Antibody variants against Dictyostelium PSF1

The target was the probable DNA replication complex GINS protein PSF1 (gins1) of Dictyostelium discoideum.

Target sequence: MFTKTAIELIKELRGTDSIPHYNDTSIKATIDEMIALYEDLIKTITEHKEQKKEPFYLQHAITFHNSINRDKRCILAYLNERLNRIKEYRWSSGQSLLPDQLKERLSQNEIQFFSEYDKILTEYNSKVGLDLTIDPQPPKELYIEVRVIKELGEVVLNSGCTVNLNLNTTHFLKRSDITNLVKNGSLEHII

Starting antibody Fv: VH: QVQLVQSGAEVKKPGASVKVSCKAFGYTFTGYYMHWVRQAPGQGLEWVGWIYPNSGDTRYAQKFQGRVTMTRDTSISTAYMELSRLRSDDTAVYYCARQVNHFQNNGMYFDYWGQGTMVTVSS VL: DIQMTQSPSSVSASVGDRVTIACRASQDIGRYLNWYQQRPGKAPQLLIYKASRLQAGVPSRFSGSGSGTDFTLTINSLQPEDFATYYCQQYYKYPLTFGGGTKLEIK

Predicted complex (target, then binder):
Amino acid sequence: MFTKTAIELIKELRGTDSIPHYNDTSIKATIDEMIALYEDLIKTITEHKEQKKEPFYLQHAITFHNSINRDKRCILAYLNERLNRIKEYRWSSGQSLLPDQLKERLSQNEIQFFSEYDKILTEYNSKVGLDLTIDPQPPKELYIEVRVIKELGEVVLNSGCTVNLNLNTTHFLKRSDITNLVKNGSLEHII
Amino acid sequence: QVQLVQSGAEVKKPGASVKVSCKAFGYTFTGYYMHWVRQAPGQGLEWVGWIYPNSGDTRYAQKFQGRVTMTRDTSISTAYMELSRLRSDDTAVYYCARQVNHFQNNGMYFDYWGQGTMVTVSS
Amino acid sequence: DIQMTQSPSSVSASVGDRVTIACRASQDIGRYLNWYQQRPGKAPQLLIYKASRLQAGVPSRFSGSGSGTDFTLTINSLQPEDFATYYCQQYYKYPLTFGGGTKLEIK
């Protein structure tokens, strides 16, 4: 029964390609579960000192410990994946502006993160833009839309992600992951 | 396939209320924001607000705050918009419009619209 | 509220003509702009989202461009079914707002 709420957080993200509403309720519930499990762990250790040689004590303590760690890992994975999607949004939109409906889906800390990330990117692009007058080239897109020309099936990208590249399907993929596939004619860049 | 079917035309007197329905077909009703947009005769489009059927959450344009109530019945895949204290300038065609799937998109554009419901407010 | 101003309010054109419709936002809205087509007596239909992306099923003669405050919808080689009213709509900030519309009429 433990960690059910934490697992549902991860399932919420797996079911989406966008940024769903920040699930503050389930995060708080998971933290409350972690606190309760920690209290049960301490109680189990204290009672062991009084009961001696109870082998079920170890099973209970291990169960509490593992459940706490699983809850922690799930929360950290949830939060980190959300931050990754916020970064990807900044890159794919190419804009410093965050529309109101998307803002409603973010926590206050996540909105602040977007602002700081945007500031870093804007400063970097400004420095790179100083060199564009010497070598006028079209801007390179970070993610591009591609069509599969040659059946490739399951492919592990340079980033470590696995994608299914079936013939005539279209995908929105990171350019750095697929440069060789576009170059060799397996993928076609869709403008 | 995806279809939004609205209730029929209504004629109301000033000060009355009207409740327009929008029944959804061909998709998972609870997974998409539903917007309401109106159009006065010979005029442009005006956003009234949205409802998210899964949670029942709503957002209204400030102009309508206090006069509009959006509800839904998930068991029959139907959204409702009720506008109270009607005035003659509320005479318009009222559309429901589905926002694109926010689980796949971060944008706010309307891919399917109902046929519209004419609401006439006359003394 | 973000005001969306369309120009012209109407335009007369012939089949085969190229028409450009302008939309201006009262403040920077990035690319958070959509275009809709409304034929007489019908509900609006989405043409373009994110300023320049064609909705599925929309003919390639339609194109959108712009960012920030100034946007255009271009229709190359007008067809009889293109005679309609066109609306821009911003989705950067609530309330969502539409332009006043541009009516495209047969000459």

Every effect reported here rests on a prediction model's score for the interface, so structures and outcomes alike were computed, not measured.

Trial 1. The first variant had glutamate in place of H:Asn105, tyrosine in place of L:Gly30, leucine in place of L:Tyr32 and arginine in place of L:Tyr92 (H: and L: mark the heavy and light chains, target residues have no prefix, and each chain is numbered sequentially). Predicted binding was far weaker, and the starting design remained the baseline. The two original tyrosines had together covered Gln95, Leu97, Leu98 and Pro99, whereas H:Asn105 and L:Gly30 only grazed the target. Arginine may have suited that largely nonpolar patch poorly, but the variant could not be placed reliably, so the cause stayed uncertain.

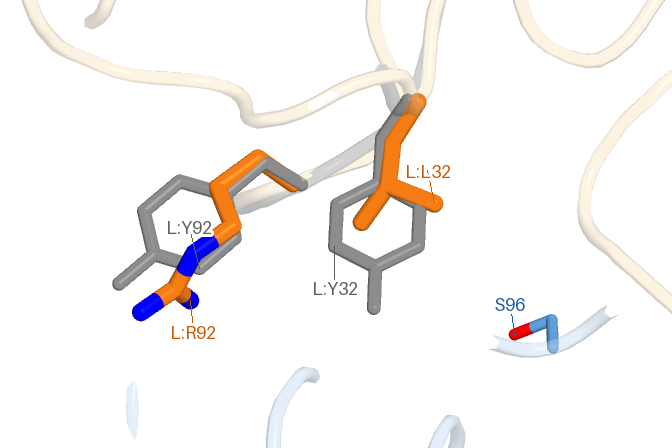
Leucine in place of L:Tyr32 and arginine in place of L:Tyr92 near Ser96, with the old binder laid onto the new pose, old side chains gray, new ones orange and target residues blue. Here and below, any dashes link polar atoms that lie close in one sampled model; some don't hold up in repeat predictions, and the text doesn't count them.

Trial 2. Glutamine went in place of H:Arg59, isoleucine in place of H:Phe103, methionine in place of L:Tyr32 and lysine in place of L:Tyr94. The variant was inferior by the score and was dropped. In a shifted pose, the salt bridge to Glu104 passed from H:59 to L:Lys94, while H:Gln59 made a hydrogen bond there. H:Ile103 lacked the earlier backbone hydrogen bonds with Asp17 and Ser18. Methionine preserved the packing at L:32 but, having no hydroxyl, lost the bonds to Tyr89 and the Leu97 backbone. No single loss could be blamed.

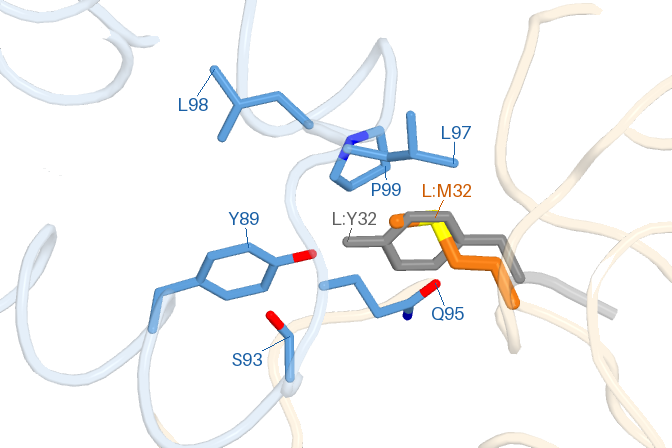
Methionine in place of L:Tyr32, beside Tyr89, Gln95, Leu97 and Pro99.

Trial 3. This trial combined lysine in place of H:Arg59, arginine in place of H:Gln104, alanine in place of H:Asn106 and serine in place of L:Ala56. The set was expected to enhance affinity and became the baseline. Where alanine had made no lasting contact, L:Ser56 lay against Thr169 and Thr170 and hydrogen-bonded to the latter, as suits a small polar residue. H:Arg104 bonded to Ser92 through its backbone, and H:Lys59 kept the salt bridge to Glu104. H:Ala106 stayed on Tyr89 but gave up Leu102 and Arg105. The new contacts plausibly outweighed the losses.

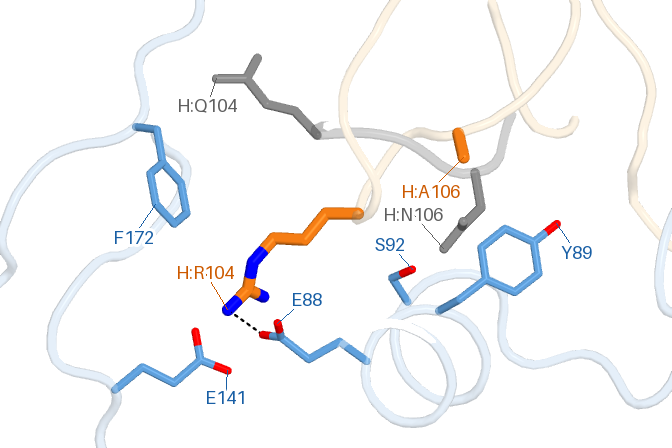
Arginine in place of H:Gln104 and alanine in place of H:Asn106 near Glu88, Tyr89, Ser92 and Phe172, with the old binder overlaid on the new pose.

Trial 4. Asparagine in place of L:Lys93 accompanied three reversions: arginine in place of H:Lys59, glutamine in place of H:Arg104 and alanine in place of L:Ser56. Predicted binding became much weaker, and the baseline stood. Neutral asparagine could not reproduce the salt bridge from L:Lys93 to Asp100, and alanine lacked the serine hydroxyl beside Thr170. Either may have mattered, but there was no dependable pose to examine.

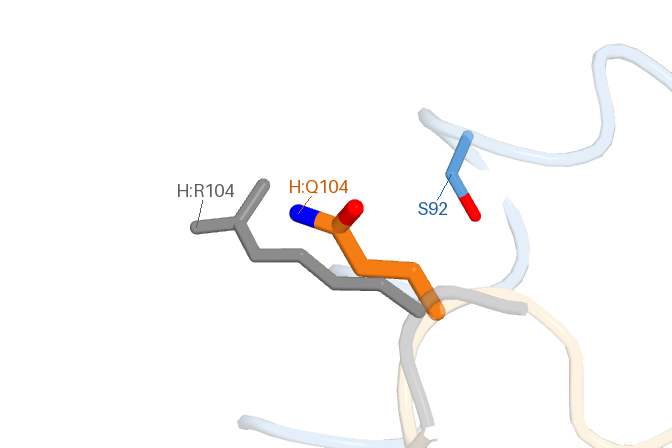
Glutamine in place of H:Arg104 near Ser92, with the old binder overlaid on the new pose.

Trial 5. The same three reversions came with glycine in place of H:Trp50. This variant was far inferior by the score and was discarded. The tryptophan had only brushed Gln101 and Glu104, though its bulk may have supported neighbouring loops. With the new pose uncertain, its role could not be separated from that of the reversions.

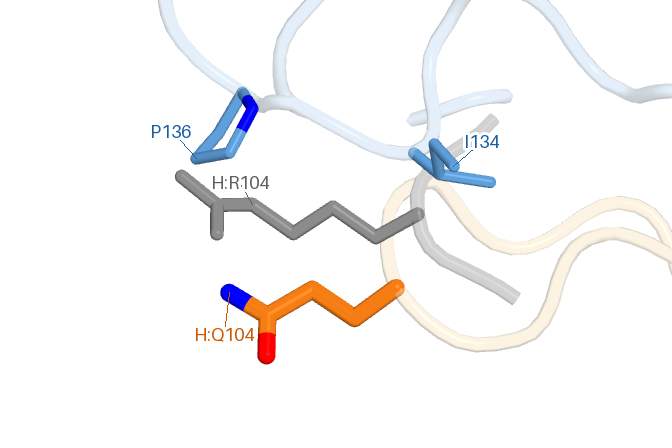
Glutamine in place of H:Arg104 near Ile134 and Pro136, with the old binder overlaid on the new pose.

Trial 6. Threonine in place of H:Tyr33 was tried with those three reversions. The combination was expected to reduce affinity greatly and was not kept. The tyrosine had rested on Gln101 and Arg105, perhaps beyond a threonine's reach, but again no trustworthy pose emerged. The shared reversions could themselves have contributed to the declines in trials 4 to 6.

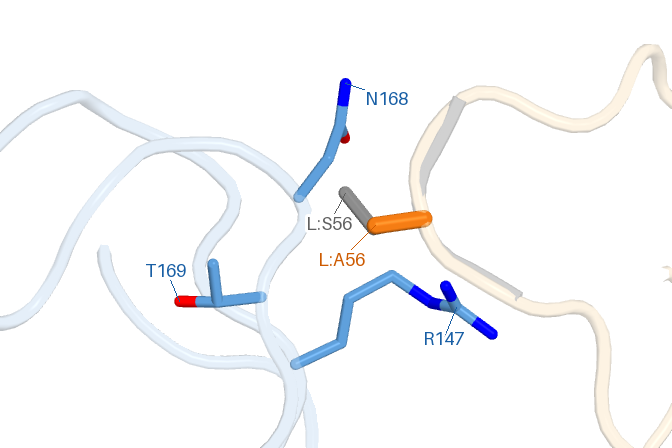
Alanine in place of L:Ser56 near Arg147, Asn168 and Thr169, with the old binder overlaid on the new pose.

Trial 7. Tyrosine went in place of H:Phe103 and phenylalanine in place of H:Met108. Predicted binding was stronger, and both mutations entered the baseline. H:Tyr103 retained contacts with Asp17, Ser18, Arg85 and Glu88, adding Ile19 and a backbone hydrogen bond to Ser92. H:Phe108 lay on Gln101, as methionine had. Elsewhere, L:Lys50 gained a bond to the Ser92 backbone, while bonds to Gln101 and Tyr89 disappeared. Fuller aromatic packing may explain the gain, although neither mutation was tested alone.

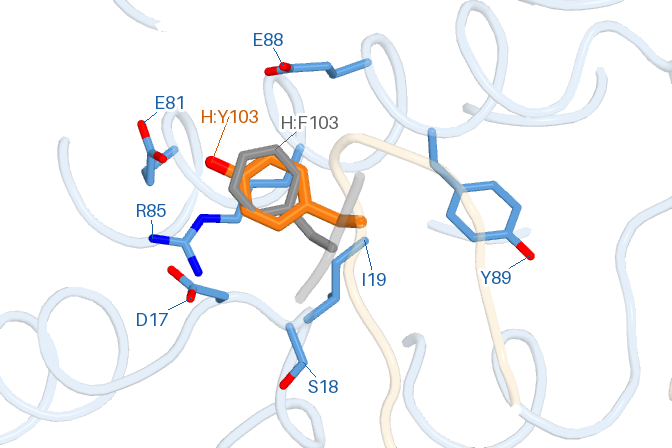
Tyrosine in place of H:Phe103, among Asp17, Ser18, Ile19, Arg85 and Glu88.

Trial 8. Tryptophan in place of L:Ile29 was paired with phenylalanine in place of L:Tyr32. Predicted binding was essentially unchanged, and neither was retained. Like isoleucine, tryptophan scarcely reached Gln95 and Leu97. L:Phe32 still covered Gln95, Leu97 and Pro99 but lost the hydrogen bond to the Leu97 backbone, suggesting that the hydroxyl was dispensable.

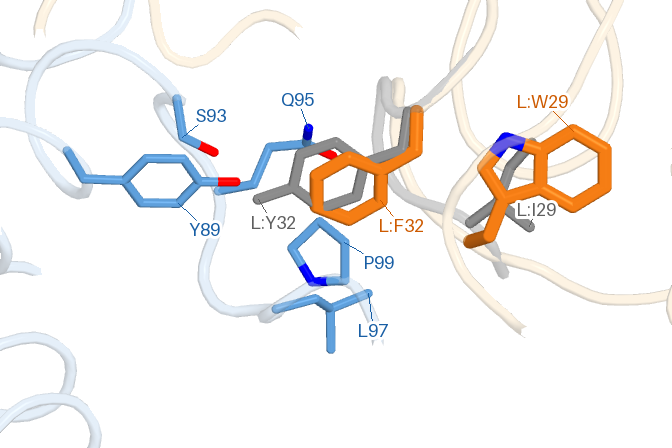
Phenylalanine in place of L:Tyr32 and tryptophan in place of L:Ile29, near Gln95, Leu97 and Pro99.

Trial 9. The mutations were threonine in place of H:Asn101 and glutamine in place of H:Tyr103. By the score the pair was inferior, so the baseline held. Threonine lost asparagine's hydrogen bond to Gln101. Glutamine kept the backbone bond to Ser92 but none of the ring's packing, and the salt bridges from H:Arg104 to Glu88 and L:Arg53 to Glu145 also vanished. Together with trial 2, this suggested a preference for an aromatic ring at H:103.

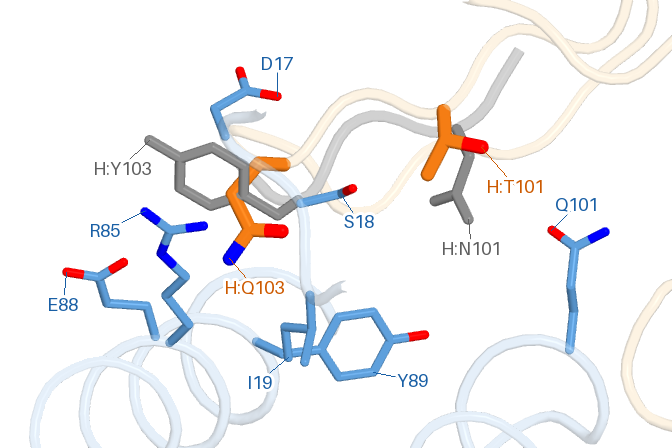
Glutamine in place of H:Tyr103 and threonine in place of H:Asn101, with Asp17, Ile19, Arg85, Glu88 and Gln101.

Trial 10. This variant carried glutamate in place of H:Asn101 and threonine in place of L:Gly30. Expected affinity stayed about level, and the baseline was kept. H:Glu101 traded the bond to Gln101 for a salt bridge with Arg105, and L:Thr30 settled against Gln95 and Leu97. Losses elsewhere, including the backbone bond from L:Arg31 to Gln95, may have offset these gains.

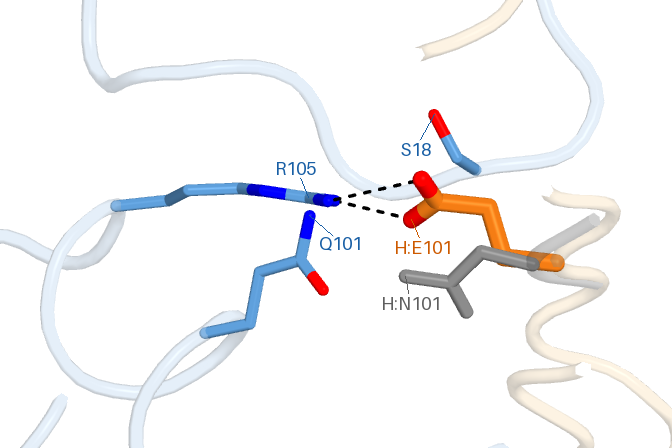
Glutamate in place of H:Asn101, with Ser18, Gln101 and Arg105.

Trial 11. Aspartate went in place of H:Asn101 and asparagine in place of L:Arg31. The result was superior by the score and became the baseline. H:Asp101 exchanged the Gln101 bond for a salt bridge to Arg105, while H:Gln99 regained its bond to Gln101. L:Asn31 lay against Gln95 and bonded to the Ser93 backbone, replacing arginine's backbone bond to Gln95. Since glutamate had also reached Arg105 without a net gain, the benefit may have come from aspartate's shorter side chain, the light-chain mutation or both.

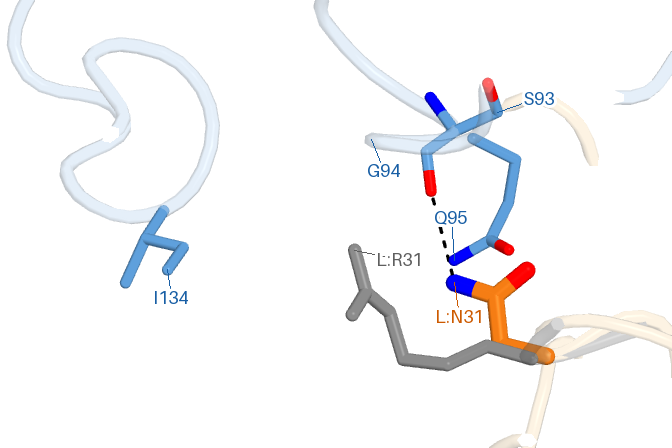
Asparagine in place of L:Arg31, beside Ser93, Gly94 and Gln95.

Trial 12. Threonine in place of L:Tyr32 was tested alone. It made little difference to predicted binding and was not adopted. Tyrosine had contacted Ser93, Gln95, Leu97 and Pro99 and hydrogen-bonded to Tyr89 and the Leu97 backbone, whereas threonine merely skimmed Gln95 and Pro99. New bonds from L:Asn31 to Gln95 may have compensated. In this background, even a residue with extensive contacts was replaceable.

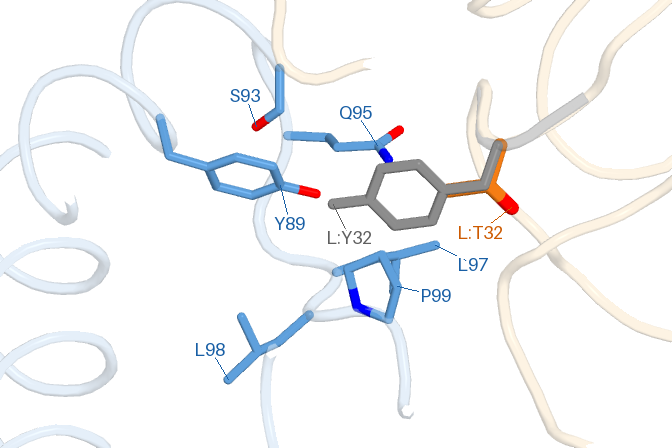
Threonine in place of L:Tyr32, near Tyr89, Ser93, Gln95, Leu97 and Pro99.

Trial 13. The variant had asparagine in place of H:His102, histidine in place of H:Ala106, methionine in place of H:Phe108 and aspartate in place of L:Leu54. These mutations were expected to reduce affinity and were set aside. Alanine had fitted against Tyr89, Ser92 and Ser93, but histidine hardly engaged them, perhaps because it was too large. H:Met108 touched Pro99 instead of Leu102, and L:Asp54 left Arg147 for a salt bridge with Lys140. H:Asn102 gained a bond to Asp17, yet H:Tyr103 moved off Asp17 and Ser18, so rearrangement of this loop may have been costly.

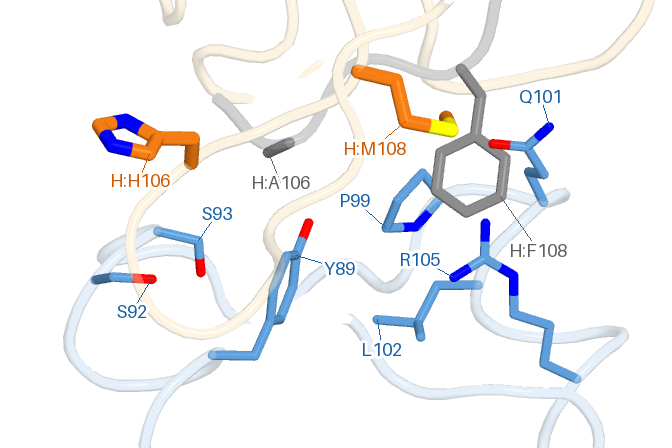
Methionine in place of H:Phe108 and histidine in place of H:Ala106, with Tyr89, Ser92, Pro99, Gln101 and Leu102.

Trial 14. Tryptophan in place of H:Tyr33 came with glutamine in place of L:Leu54. Predicted binding was far weaker, leaving the baseline intact. The tyrosine had leaned on and hydrogen-bonded to Arg105, and the leucine had engaged Arg147. The antibody now adopted a different pose, with H:Trp33 on Phe56, Gln59 and Thr63 and L:Gln54 without a stable partner. A larger ring lacking the hydroxyl may have fitted poorly beside Arg105, though the loss of leucine could also have mattered.

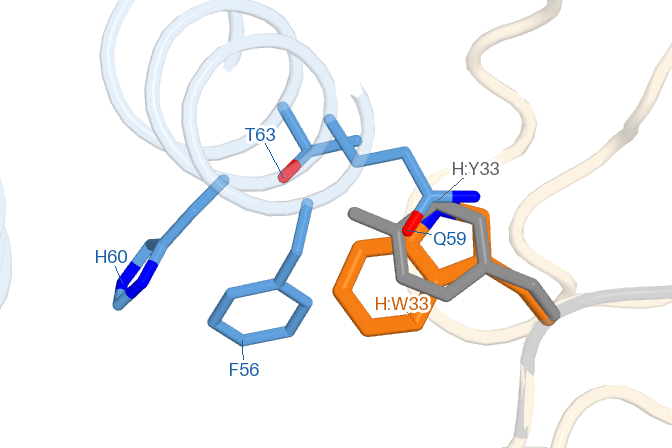
Tryptophan in place of H:Tyr33 near Phe56, Gln59, His60 and Thr63, with the old binder overlaid on the new pose.

The best design overall came from trial 11. It carried the mutations of trials 3, 7 and 11 and was far superior to the start by the score, with a confidently predicted interface.

Final design: VH: QVQLVQSGAEVKKPGASVKVSCKAFGYTFTGYYMHWVRQAPGQGLEWVGWIYPNSGDTKYAQKFQGRVTMTRDTSISTAYMELSRLRSDDTAVYYCARQVDHYRNAGFYFDYWGQGTMVTVSS VL: DIQMTQSPSSVSASVGDRVTIACRASQDIGNYLNWYQQRPGKAPQLLIYKASRLQSGVPSRFSGSGSGTDFTLTINSLQPEDFATYYCQQYYKYPLTFGGGTKLEIK

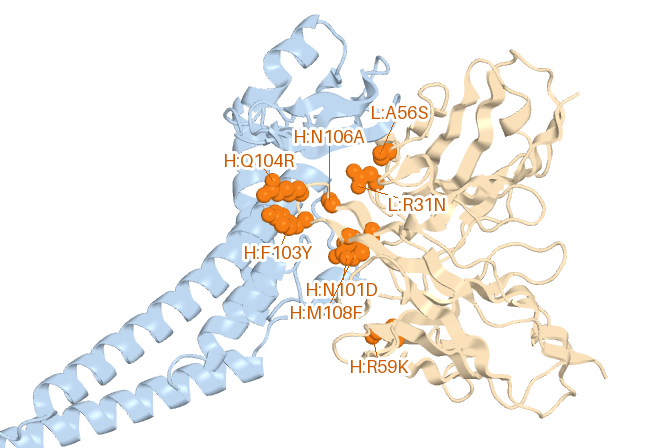
The whole final complex, with the target pale blue, the binder pale orange and side chains that differ from the start as orange spheres.

The predictions favored a third heavy-chain loop with an aromatic ring at H:103 against Asp17, Ser18, Ile19, Arg85 and Glu88, a small residue at H:106 against Tyr89, and phenylalanine at H:108 over Gln101 and Leu102. Aspartate at H:101 and tyrosine at H:33 met Arg105, while arginine at H:104 reached Ser92 and Phe172. Positive side chains at H:59, L:53 and L:93 complemented Glu104, Glu145 and Asp100, respectively. The favored light chain also offered small polar residues at L:31 and L:56, leucine at L:54, and tyrosines at L:92 and L:94 along the stretch from Leu97 to Glu104, whereas L:32 tolerated phenylalanine or threonine. The predictions argued against removing the ring at H:103, enlarging H:106, replacing H:Tyr33, making L:54 polar, or putting positive charges at L:92 or L:94. Because those mutations all came in groups, each caution remained an inference.